Engineer: The target is the nucleoid-associated protein YbaB from Mycobacteriaceae: MDSILQSAWDDQPRRAERNASSFEAEQGEIFRRVQRQGGEAEDQGGLVKVTVDARGRVESIHLDPRLSATEMQKLGPHIAAVCANAFDQRVEQIGKIVAANADYLDQKVVDEVAALTRWLRGK

The starting binder is a nanobody of 116 residues: QLQLVESGGGLVQAGGSLRLSCTASGSAIRMGWFRQGPGKEREFVAVINWIDGYPYYVDSVKGRFTISRDNAKNTLYLQMNSLKSEDTAVYYCAARTRSNPRNWYWGKGTRVTVSS

Here is the predicted structure of the unmutated complex.
């Protein structure tokens, strides 16, 4: 066992292990995950797929050639519904990221994200 | 007291691969790998959030190393590919617990030597 690293097993080195590269890097990446979180959704048959970017703007729409004539007749409202679901999925994913990392985050941030998620679901 | 037991270290040629394993004696919220090379301070390599499975890496290993977990075995892995001589170090398994989330518990370490 490395004698230099035996101090990492002793009581005093545990507090020194809060170096910026391990703790601040994790916290910074958590914020980047939230800031970059897009969303996605698809209809029940997987024939309409939408992605949204980190700002909630529609990024892509994929329409499968197997769409029936009936589905094509209502395509506009159908796409709009999938877009809304993609936006909501984005917010839900942000909420999951924040909840899984609440031990590293400012409680005000945790509370604000939870409030937004509830507001979107309650509408 | 959380106990961490590493394995998988050894001697490997540059360009080669190794897989490190670490089994934890109890529950963790973060598990990861740190390393200490000759004449260097211990540095962060990779960590996985045990709650959501999300991995975090130091830039120098991105694309070459993969951290993963097996929840059923309470085991952490580090797959190291495209190894370079600068990867030579003692690799330490580390974990944080819910009750002590700001301090790492450490394994004894496993030596990885990458020959040119």
């Amino acid at each position: 066992m490395d004698s230099i690293l035996q101090s990492a097993w002793d009581d005093q080195p545990r507090r020194a292990e809060r170096n910026a590269s391990s703790f601040e890097a994790e916290q910074g990446e958590i914020f980047r995950r939230v800031q970059r979180q897009g969303g996605e959704a698809e209809d029940q048959g997987g024939l309409v797929k939408v992605t949204v970017d980190a700002r909630g703007r529609v990024e892509s729409i994929h329409l499968d050639p197997r769409l029936s004539a009936t589905e094509m007749q209502k395509l506009g409202p159908h796409i709009a519904a999938v877009c809304a679901n993609a936006f909501d999925q984005r917010v839900e994913q942000i909420g999951k990221i924040v909840a899984a990392n609440a031990d590293y985050l400012d409680q005000k941030v945790v509370d604000e994200v939870a409030a937004l998620t509830r507001w979107l679901r309650g509408k | 007291q959380l106990q961490l037991v590493e394995s998988g270290g050894g001697l490997v040629q540059a360009g080669g691969s190794l897989r490190l394993s670490c089994t934890a004696s109890g529950s963790a919220i973060r598990m990861g790998w740190f390393r200490q090379g000759p004449g260097k301070e211990r540095e962060f390599v990779a960590v996985i959030n045990w709650i959501d499975g999300y991995p975090y890496y130091v830039d120098s290993v991105k694309g070459r190393f993969t951290i993963s977990r097996d929840n059923a075995k309470n085991t952490l892995y580090l797959q190291m590919n495209s190894l370079k001589s600068e990867d030579t170090a003692v690799y330490y398994c580390a974990a944080r617990t819910r009750s002590n989330p700001r301090n790492w518990y450490w394994g004894k370490g496993t030596r990885v030597t990458v020959s040119s």

Where do they meet?

Analyst: Nothing here comes from an experiment; the structures and all effects on binding are computed. Numbering runs sequentially along each chain, with no antibody scheme.

The site has two parts. On a helical stretch of the target, Ser22 meets binder Phe44, Glu26 meets binder Val47 and Arg96, and Glu29 and Arg33 lie against binder Tyr54 and Tyr56. Target Arg33 also forms a salt bridge with binder Asp52. The second part runs from target Ala100 and Asn101 into a loop carrying Asp103 and Tyr104. Binder Arg30, Asn49 and Ile51 sit there.

Engineer: With Tyr54Asn, does the binder become less sticky toward the target?

Analyst: Yes, it is predicted to be far less sticky. Binder Tyr54 lies against target Glu29 and Arg33 and hydrogen-bonds to the glutamate. With asparagine, no reliable pose emerges. A short amide probably cannot replace the ring's reach and surface. The starting design remains the incumbent, on which the next candidate is built.

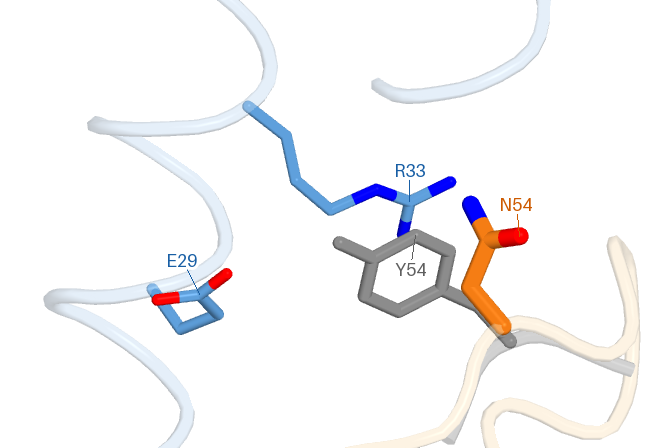
Tyr54Asn is overlaid on the earlier pose, with the old side chain gray, the new one orange, and target Glu29 and Arg33 blue. In every panel, a dashed line is a polar contact in that particular model; the text goes by what most predictions agree on, which may be fewer bonds.

Engineer: Suppose Asp52Trp and Trp104Tyr go into the binder together. What happens to binding?

Analyst: Predicted binding decreases sharply. Binder Asp52 pairs with target Arg33 and touches Ala100, while binder Trp104 only grazes target Glu17 and Ser22. The candidate cannot be placed with confidence. Trading a salt bridge for bulk is the likelier cause, though neither substitution is isolated.

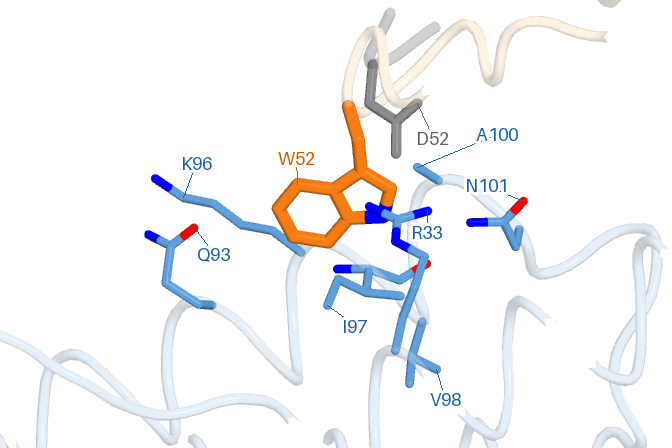
Asp52Trp is overlaid on the earlier pose near target Arg33, Ile97 and Ala100.

Engineer: Are Pro101Ile and Arg102Tyr expected to increase affinity?

Analyst: Yes, an increase is expected. Binder Pro101 has no lasting contact, and Arg102 only brushes target Arg18. The new Ile101 rests on target Asp103 and Tyr104, with a backbone hydrogen bond to the latter, and the new Tyr102 meets target Arg15 and Phe23.

Nearby, binder Ile29 gains contact with target Tyr104 and binder Arg98 with target Asp103, although some polar links go, including binder Arg30's salt bridge to that aspartate. The added packing plausibly outweighs the losses. Both substitutions enter the incumbent and share the credit.

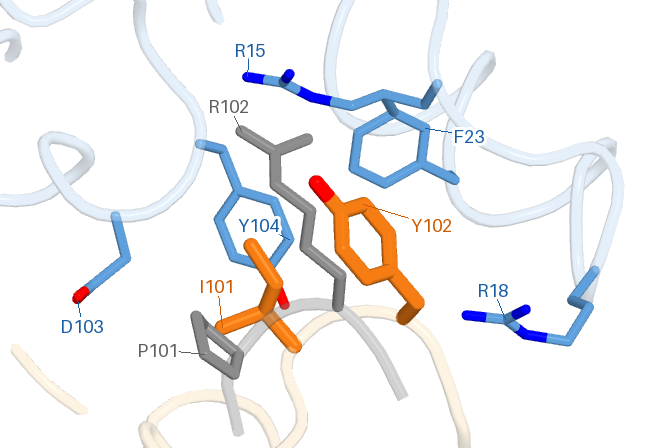
Pro101Ile and Arg102Tyr appear with target Arg15, Phe23, Asp103 and Tyr104.

Engineer: Is it true that Ile101Tyr would leave binding unaffected?

Analyst: No, modelled binding drops steeply. The isoleucine's fit against target Asp103 and Tyr104 gives way to an uncertain pose. This spot may suit a compact aliphatic group better than a long aromatic one, and Ile101 stays.

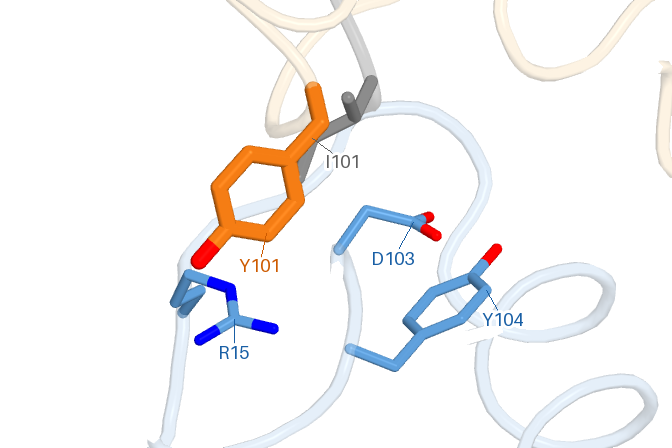
Ile101Tyr appears with target Arg15, Asp103 and Tyr104.

Engineer: Does Ile51Leu with Tyr54Asp make the binder less sticky?

Analyst: Yes, much less, by prediction. In the incumbent, Ile51 touches target Ala100, while Tyr54 leans on target Arg33 and hydrogen-bonds to Arg36. The candidate finds no convincing placement. Aspartate might seem suited to those arginines, but it removes the ring, and the leucine may contribute too.

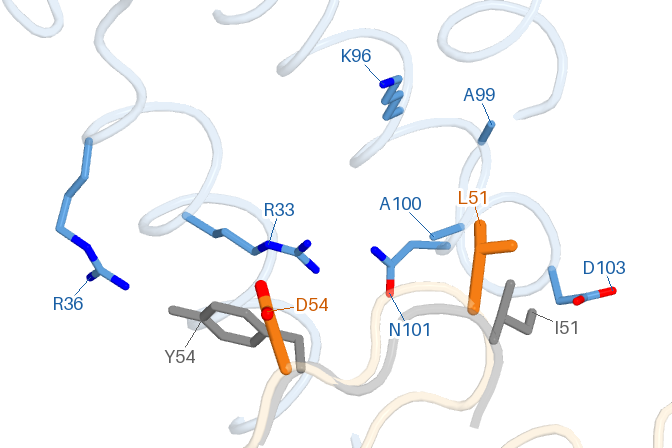
Ile51Leu and Tyr54Asp are overlaid on the earlier pose near target Arg33, Arg36 and Ala100.

Engineer: What happens to binding with Arg98Ala?

Analyst: It is predicted to decrease greatly. Binder Arg98 lies against target Asp103 and forms a salt bridge with it. Alanine has neither the charge nor the reach, and the pose becomes unreliable, suggesting that this pair helps secure the target's loop.

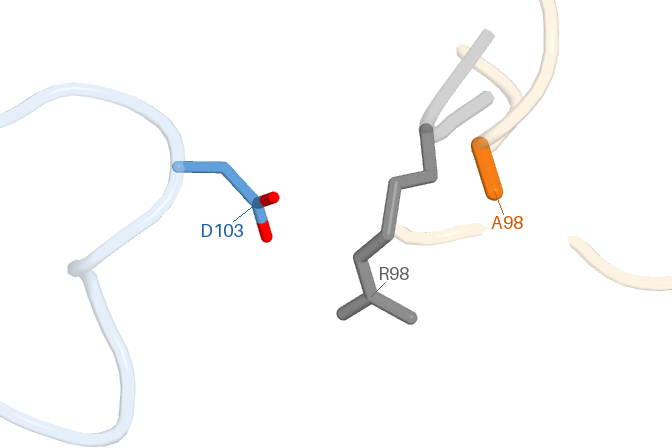
Arg98Ala is overlaid on the earlier pose beside target Asp103.

Engineer: Should Ile29Met with Val47Tyr raise affinity?

Analyst: No, a decrease is expected. Binder Ile29 touches target Asp103 and Tyr104, whereas methionine keeps only the aspartate. Binder Tyr47 gains a hydrogen bond to target Glu26, which the valine hardly reaches. However, binder Asn49 loses its bond to the backbone of target Ala100, and binder Arg98 and Ile101 lose packing against target Asp103. One new bond apparently cannot repay those losses.

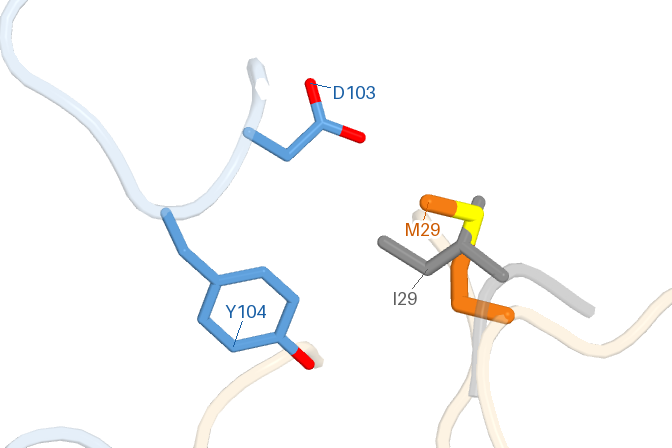
Ile29Met appears with target Asp103 and Tyr104.

Engineer: Would Arg30Lys with Arg96Glu leave binding unaffected?

Analyst: No, computed binding drops. Both binder arginines form salt bridges with target Glu26. Lys30 keeps its bridge but loses the hydrogen bond to target Asn101. Glu96 hydrogen-bonds to target Tyr104, yet puts a negative charge beside Glu26, and binder Ile101 loses its backbone bond. Repulsion is a plausible part of the cost.

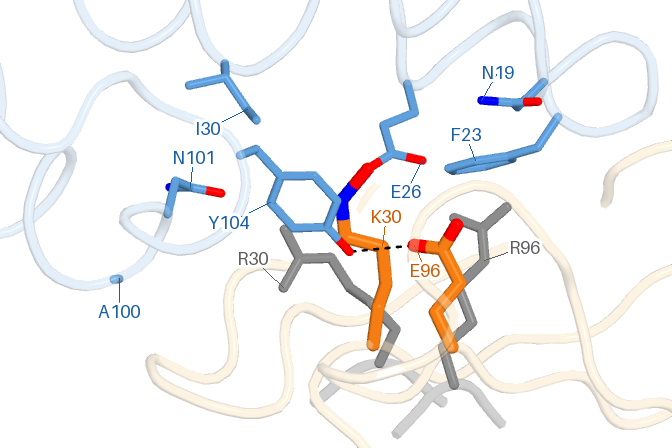
Arg30Lys and Arg96Glu appear with target Glu26, Asn101 and Tyr104.

Engineer: Is the binder less sticky with Tyr54Glu and Tyr102Asn?

Analyst: Yes, far less sticky in the prediction. Binder Tyr54 engages target Arg33 and Arg36, and binder Tyr102 covers target Arg15 and Phe23. Without them, no dependable pose appears. Losing either aromatic surface could be responsible.

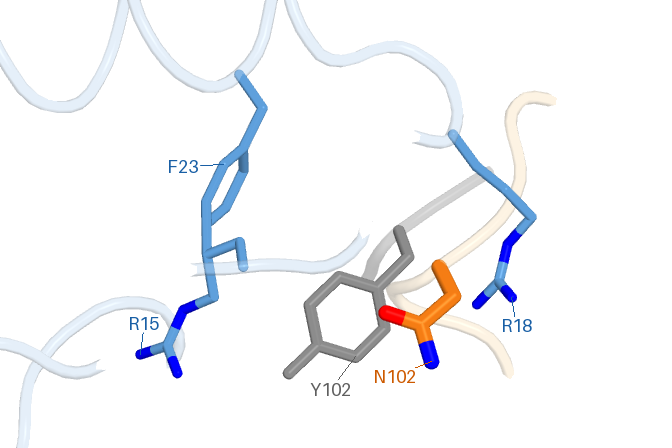
Tyr102Asn is overlaid on the earlier pose near target Arg15, Arg18 and Phe23.

Engineer: If Tyr56His goes in, what happens to binding?

Analyst: Predicted binding stays about the same. Histidine rests on target Glu29 as the tyrosine does and adds a hydrogen bond to it. A smaller ring seems sufficient, but the extra bond brings no clear benefit, so the incumbent keeps Tyr56.

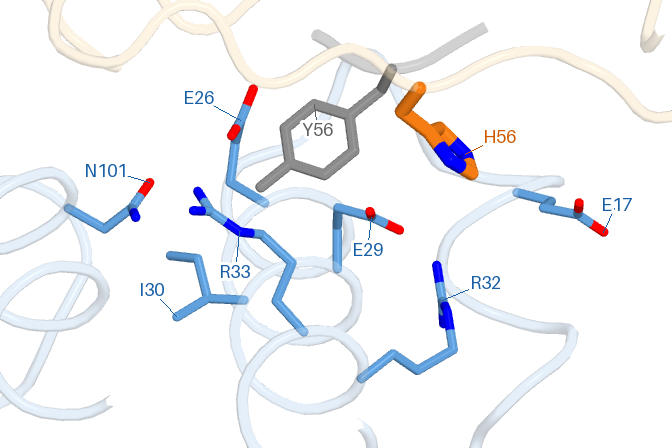
Tyr56His appears with target Glu26, Glu29, Ile30 and Arg33.

Engineer: Is Tyr56Lys with Arg96Gln expected to increase affinity?

Analyst: No, a large decrease is expected. Binder position 56 leaves target Glu29, its lysine reaching Glu26 and the backbone of Ala20 instead. At binder position 96, a hydrogen bond to target Tyr104 replaces the salt bridge to Glu26. The binder moves, and its Tyr54 and Ile101 lose hydrogen bonds. A salt bridge made from another position seems a poor replacement.

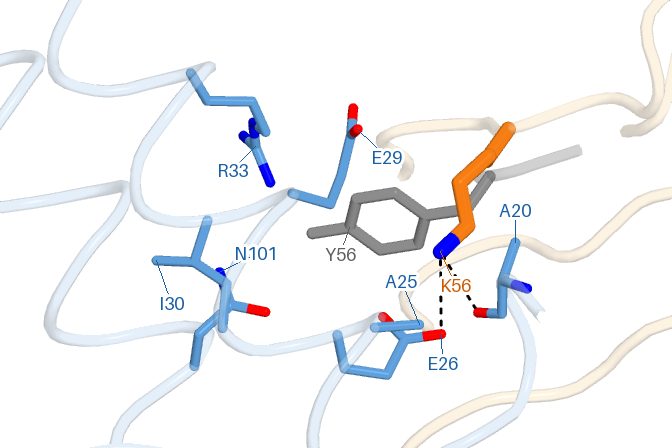
Tyr56Lys appears with target Ala20, Glu26 and Glu29.

Engineer: Is it true that Ile29Leu would make no difference?

Analyst: No, predicted binding rises greatly. Both side chains touch target Asp103 and Tyr104, so their own contacts do not explain the gain. Elsewhere, binder Arg96 now packs against and hydrogen-bonds to target Tyr104, and binder Tyr56 reaches target Ala25, while binder Arg30 loses packing against target Glu26. Branching farther from the backbone may let the neighbours settle better. Leu29 joins the incumbent.

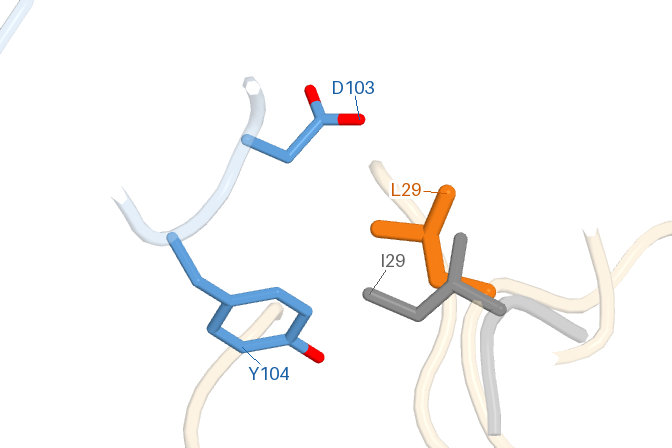
Ile29Leu appears with target Asp103 and Tyr104.

Engineer: With Val47Ala and Arg96Phe, does the binder lose stickiness?

Analyst: Yes, a great deal is predicted to go. Binder Val47 and Arg96 both meet target Glu26, and the arginine also holds target Tyr104. The candidate has no trustworthy pose. It probably leaves the glutamate short of both packing and a countercharge, though the two effects cannot be separated.

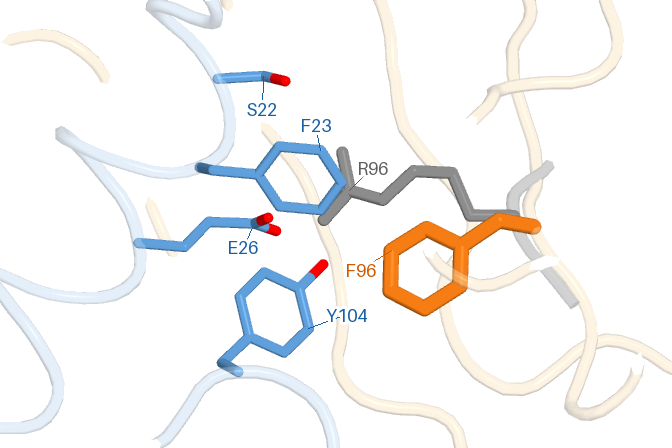
Arg96Phe appears with target Ser22, Phe23, Glu26 and Tyr104.

Engineer: What does introducing Tyr102Val do to binding?

Analyst: Modelled binding decreases sharply. Valine still touches target Phe23, and binder Ile101 joins it there, but the binder shifts. Its Leu29, Phe44 and Val47 come away from target Tyr104, Ser22 and Glu26, respectively. Tyrosine's length may let it reach Phe23 without disturbing the rest.

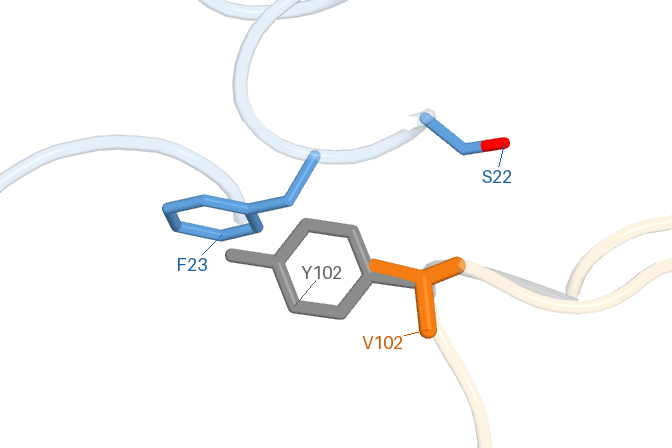
Tyr102Val appears near target Ser22 and Phe23, with the old binder overlaid on the new pose.

Engineer: Is higher affinity expected from Asp52Val?

Analyst: No, much lower affinity is expected. Binder Asp52 pairs with target Arg33 and touches Ala100; with valine, the placement is uncertain. Valine is similar in size but uncharged, which points to the salt bridge and fits the earlier candidate carrying tryptophan here.

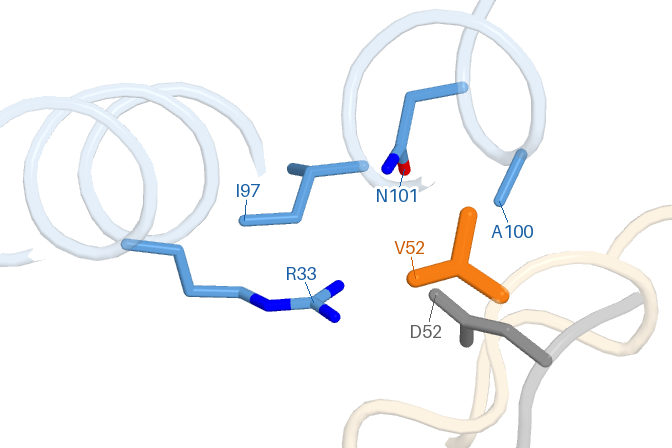
Asp52Val is overlaid on the earlier pose near target Arg33 and Ala100.

Engineer: Would binding be unchanged by Asn49Arg with Tyr54Ile?

Analyst: No, it is predicted to fall a long way. Binder Asn49 hydrogen-bonds to target Asn101 and the backbone of Ala100. Binder Tyr54 bonds to target Glu29 and Arg36 while lying against Arg33. No credible pose remains. Arginine may be too long for the first role, and isoleucine lacks the ring and hydroxyl for the second.

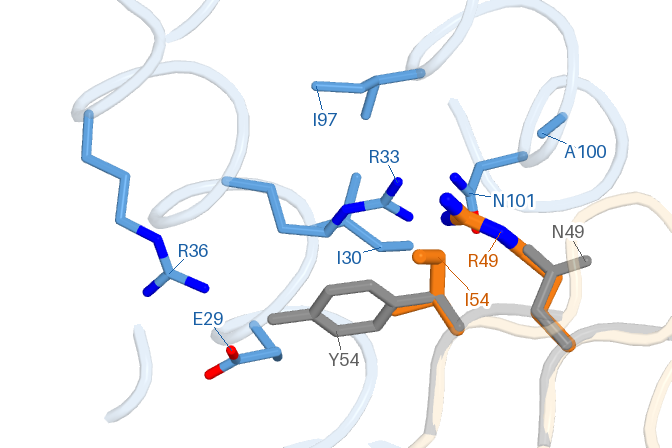
Asn49Arg and Tyr54Ile are overlaid on the earlier pose near target Glu29, Arg33, Arg36, Ala100 and Asn101.

Engineer: Does Tyr56Ala make the binder less sticky?

Analyst: Yes, it is predicted to be less sticky. Alanine still touches target Ala25 and Glu29, and binder Phe34 and Phe44 gain contacts, but binder Tyr54 loses its hydrogen bond to target Glu29. Since histidine is tolerated here, a ring may help support that neighbour.

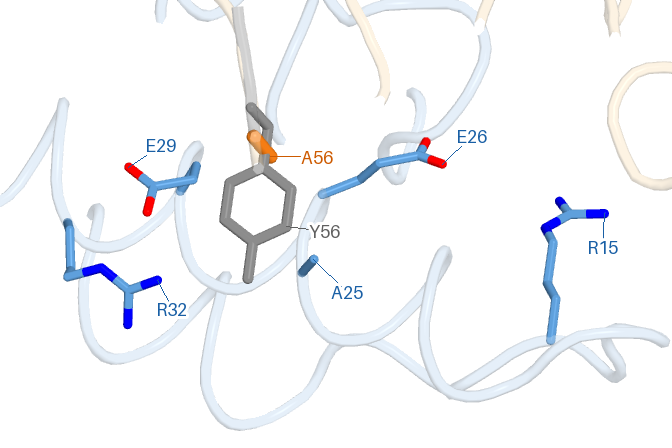
Tyr56Ala appears with target Ala25, Glu26 and Glu29.

Engineer: Suppose Leu29Val goes in. What happens to binding?

Analyst: Computed binding decreases greatly. Leucine sits against target Asp103 and Tyr104, which valine only skims. Binder Phe44, Val47 and Tyr56 also lose their respective contacts with target Ser22, Glu26 and Ala25, despite new contacts nearby. Valine is probably too short, and the incumbent keeps Leu29.

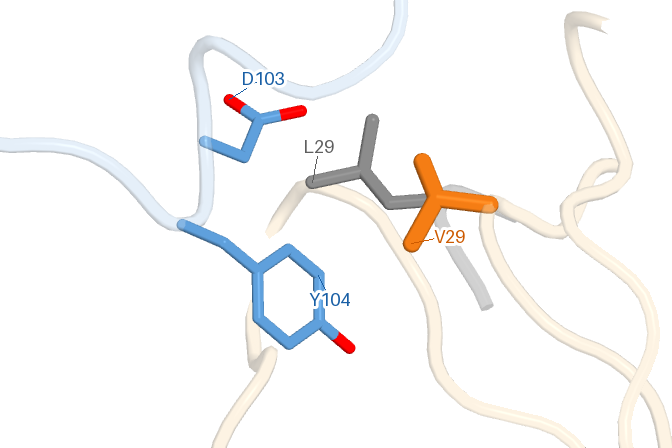
Leu29Val appears with target Asp103 and Tyr104.

Engineer: Which design comes out best overall?

Analyst: The one carrying Ile29Leu, Pro101Ile and Arg102Tyr. It is predicted to bind far better than the start, with a confidently modelled interface.

Its sequence is: QLQLVESGGGLVQAGGSLRLSCTASGSALRMGWFRQGPGKEREFVAVINWIDGYPYYVDSVKGRFTISRDNAKNTLYLQMNSLKSEDTAVYYCAARTRSNIYNWYWGKGTRVTVSS

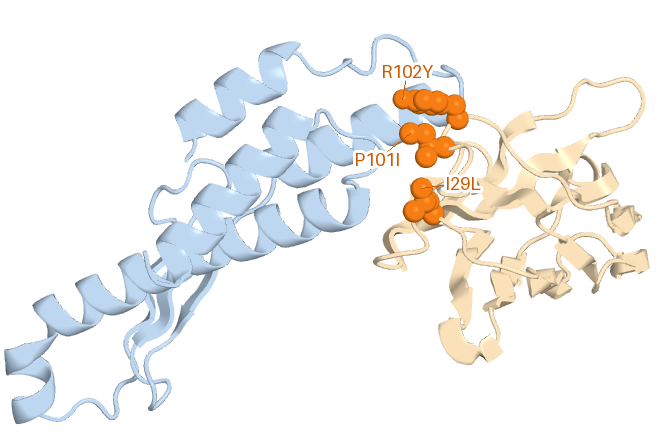
The whole final complex shows the target in pale blue and the binder in pale orange, with side chains that differ from the start as orange spheres.

Engineer: So what does this target want from a binder?

Analyst: The predictions favor aliphatic packing against the target's Asp103 and Tyr104 loop, from leucine at binder position 29 and isoleucine at 101. They favor rings along the target's helix: binder Tyr102 against target Phe23, binder Tyr54 among target Glu29, Arg33 and Arg36, and tyrosine or histidine at binder position 56.

They also favor matched charges, with binder Asp52 facing target Arg33, binder Arg98 facing target Asp103, and binder Arg30 and Arg96 facing target Glu26. Binder Asn49 adds hydrogen bonds, and Phe44, Val47 and Ile51 add packing. The evidence is weaker for binder positions 30, 47, 49, 51 and 96, which change only alongside others, and position 44 is never varied.

The predictions disfavor removing those salt bridges, placing an acid beside target Glu26, stripping the binder's rings, shortening its Leu29 or enlarging its Ile101 to tyrosine. A new hydrogen bond appears to be worth little if it displaces the contacts around it.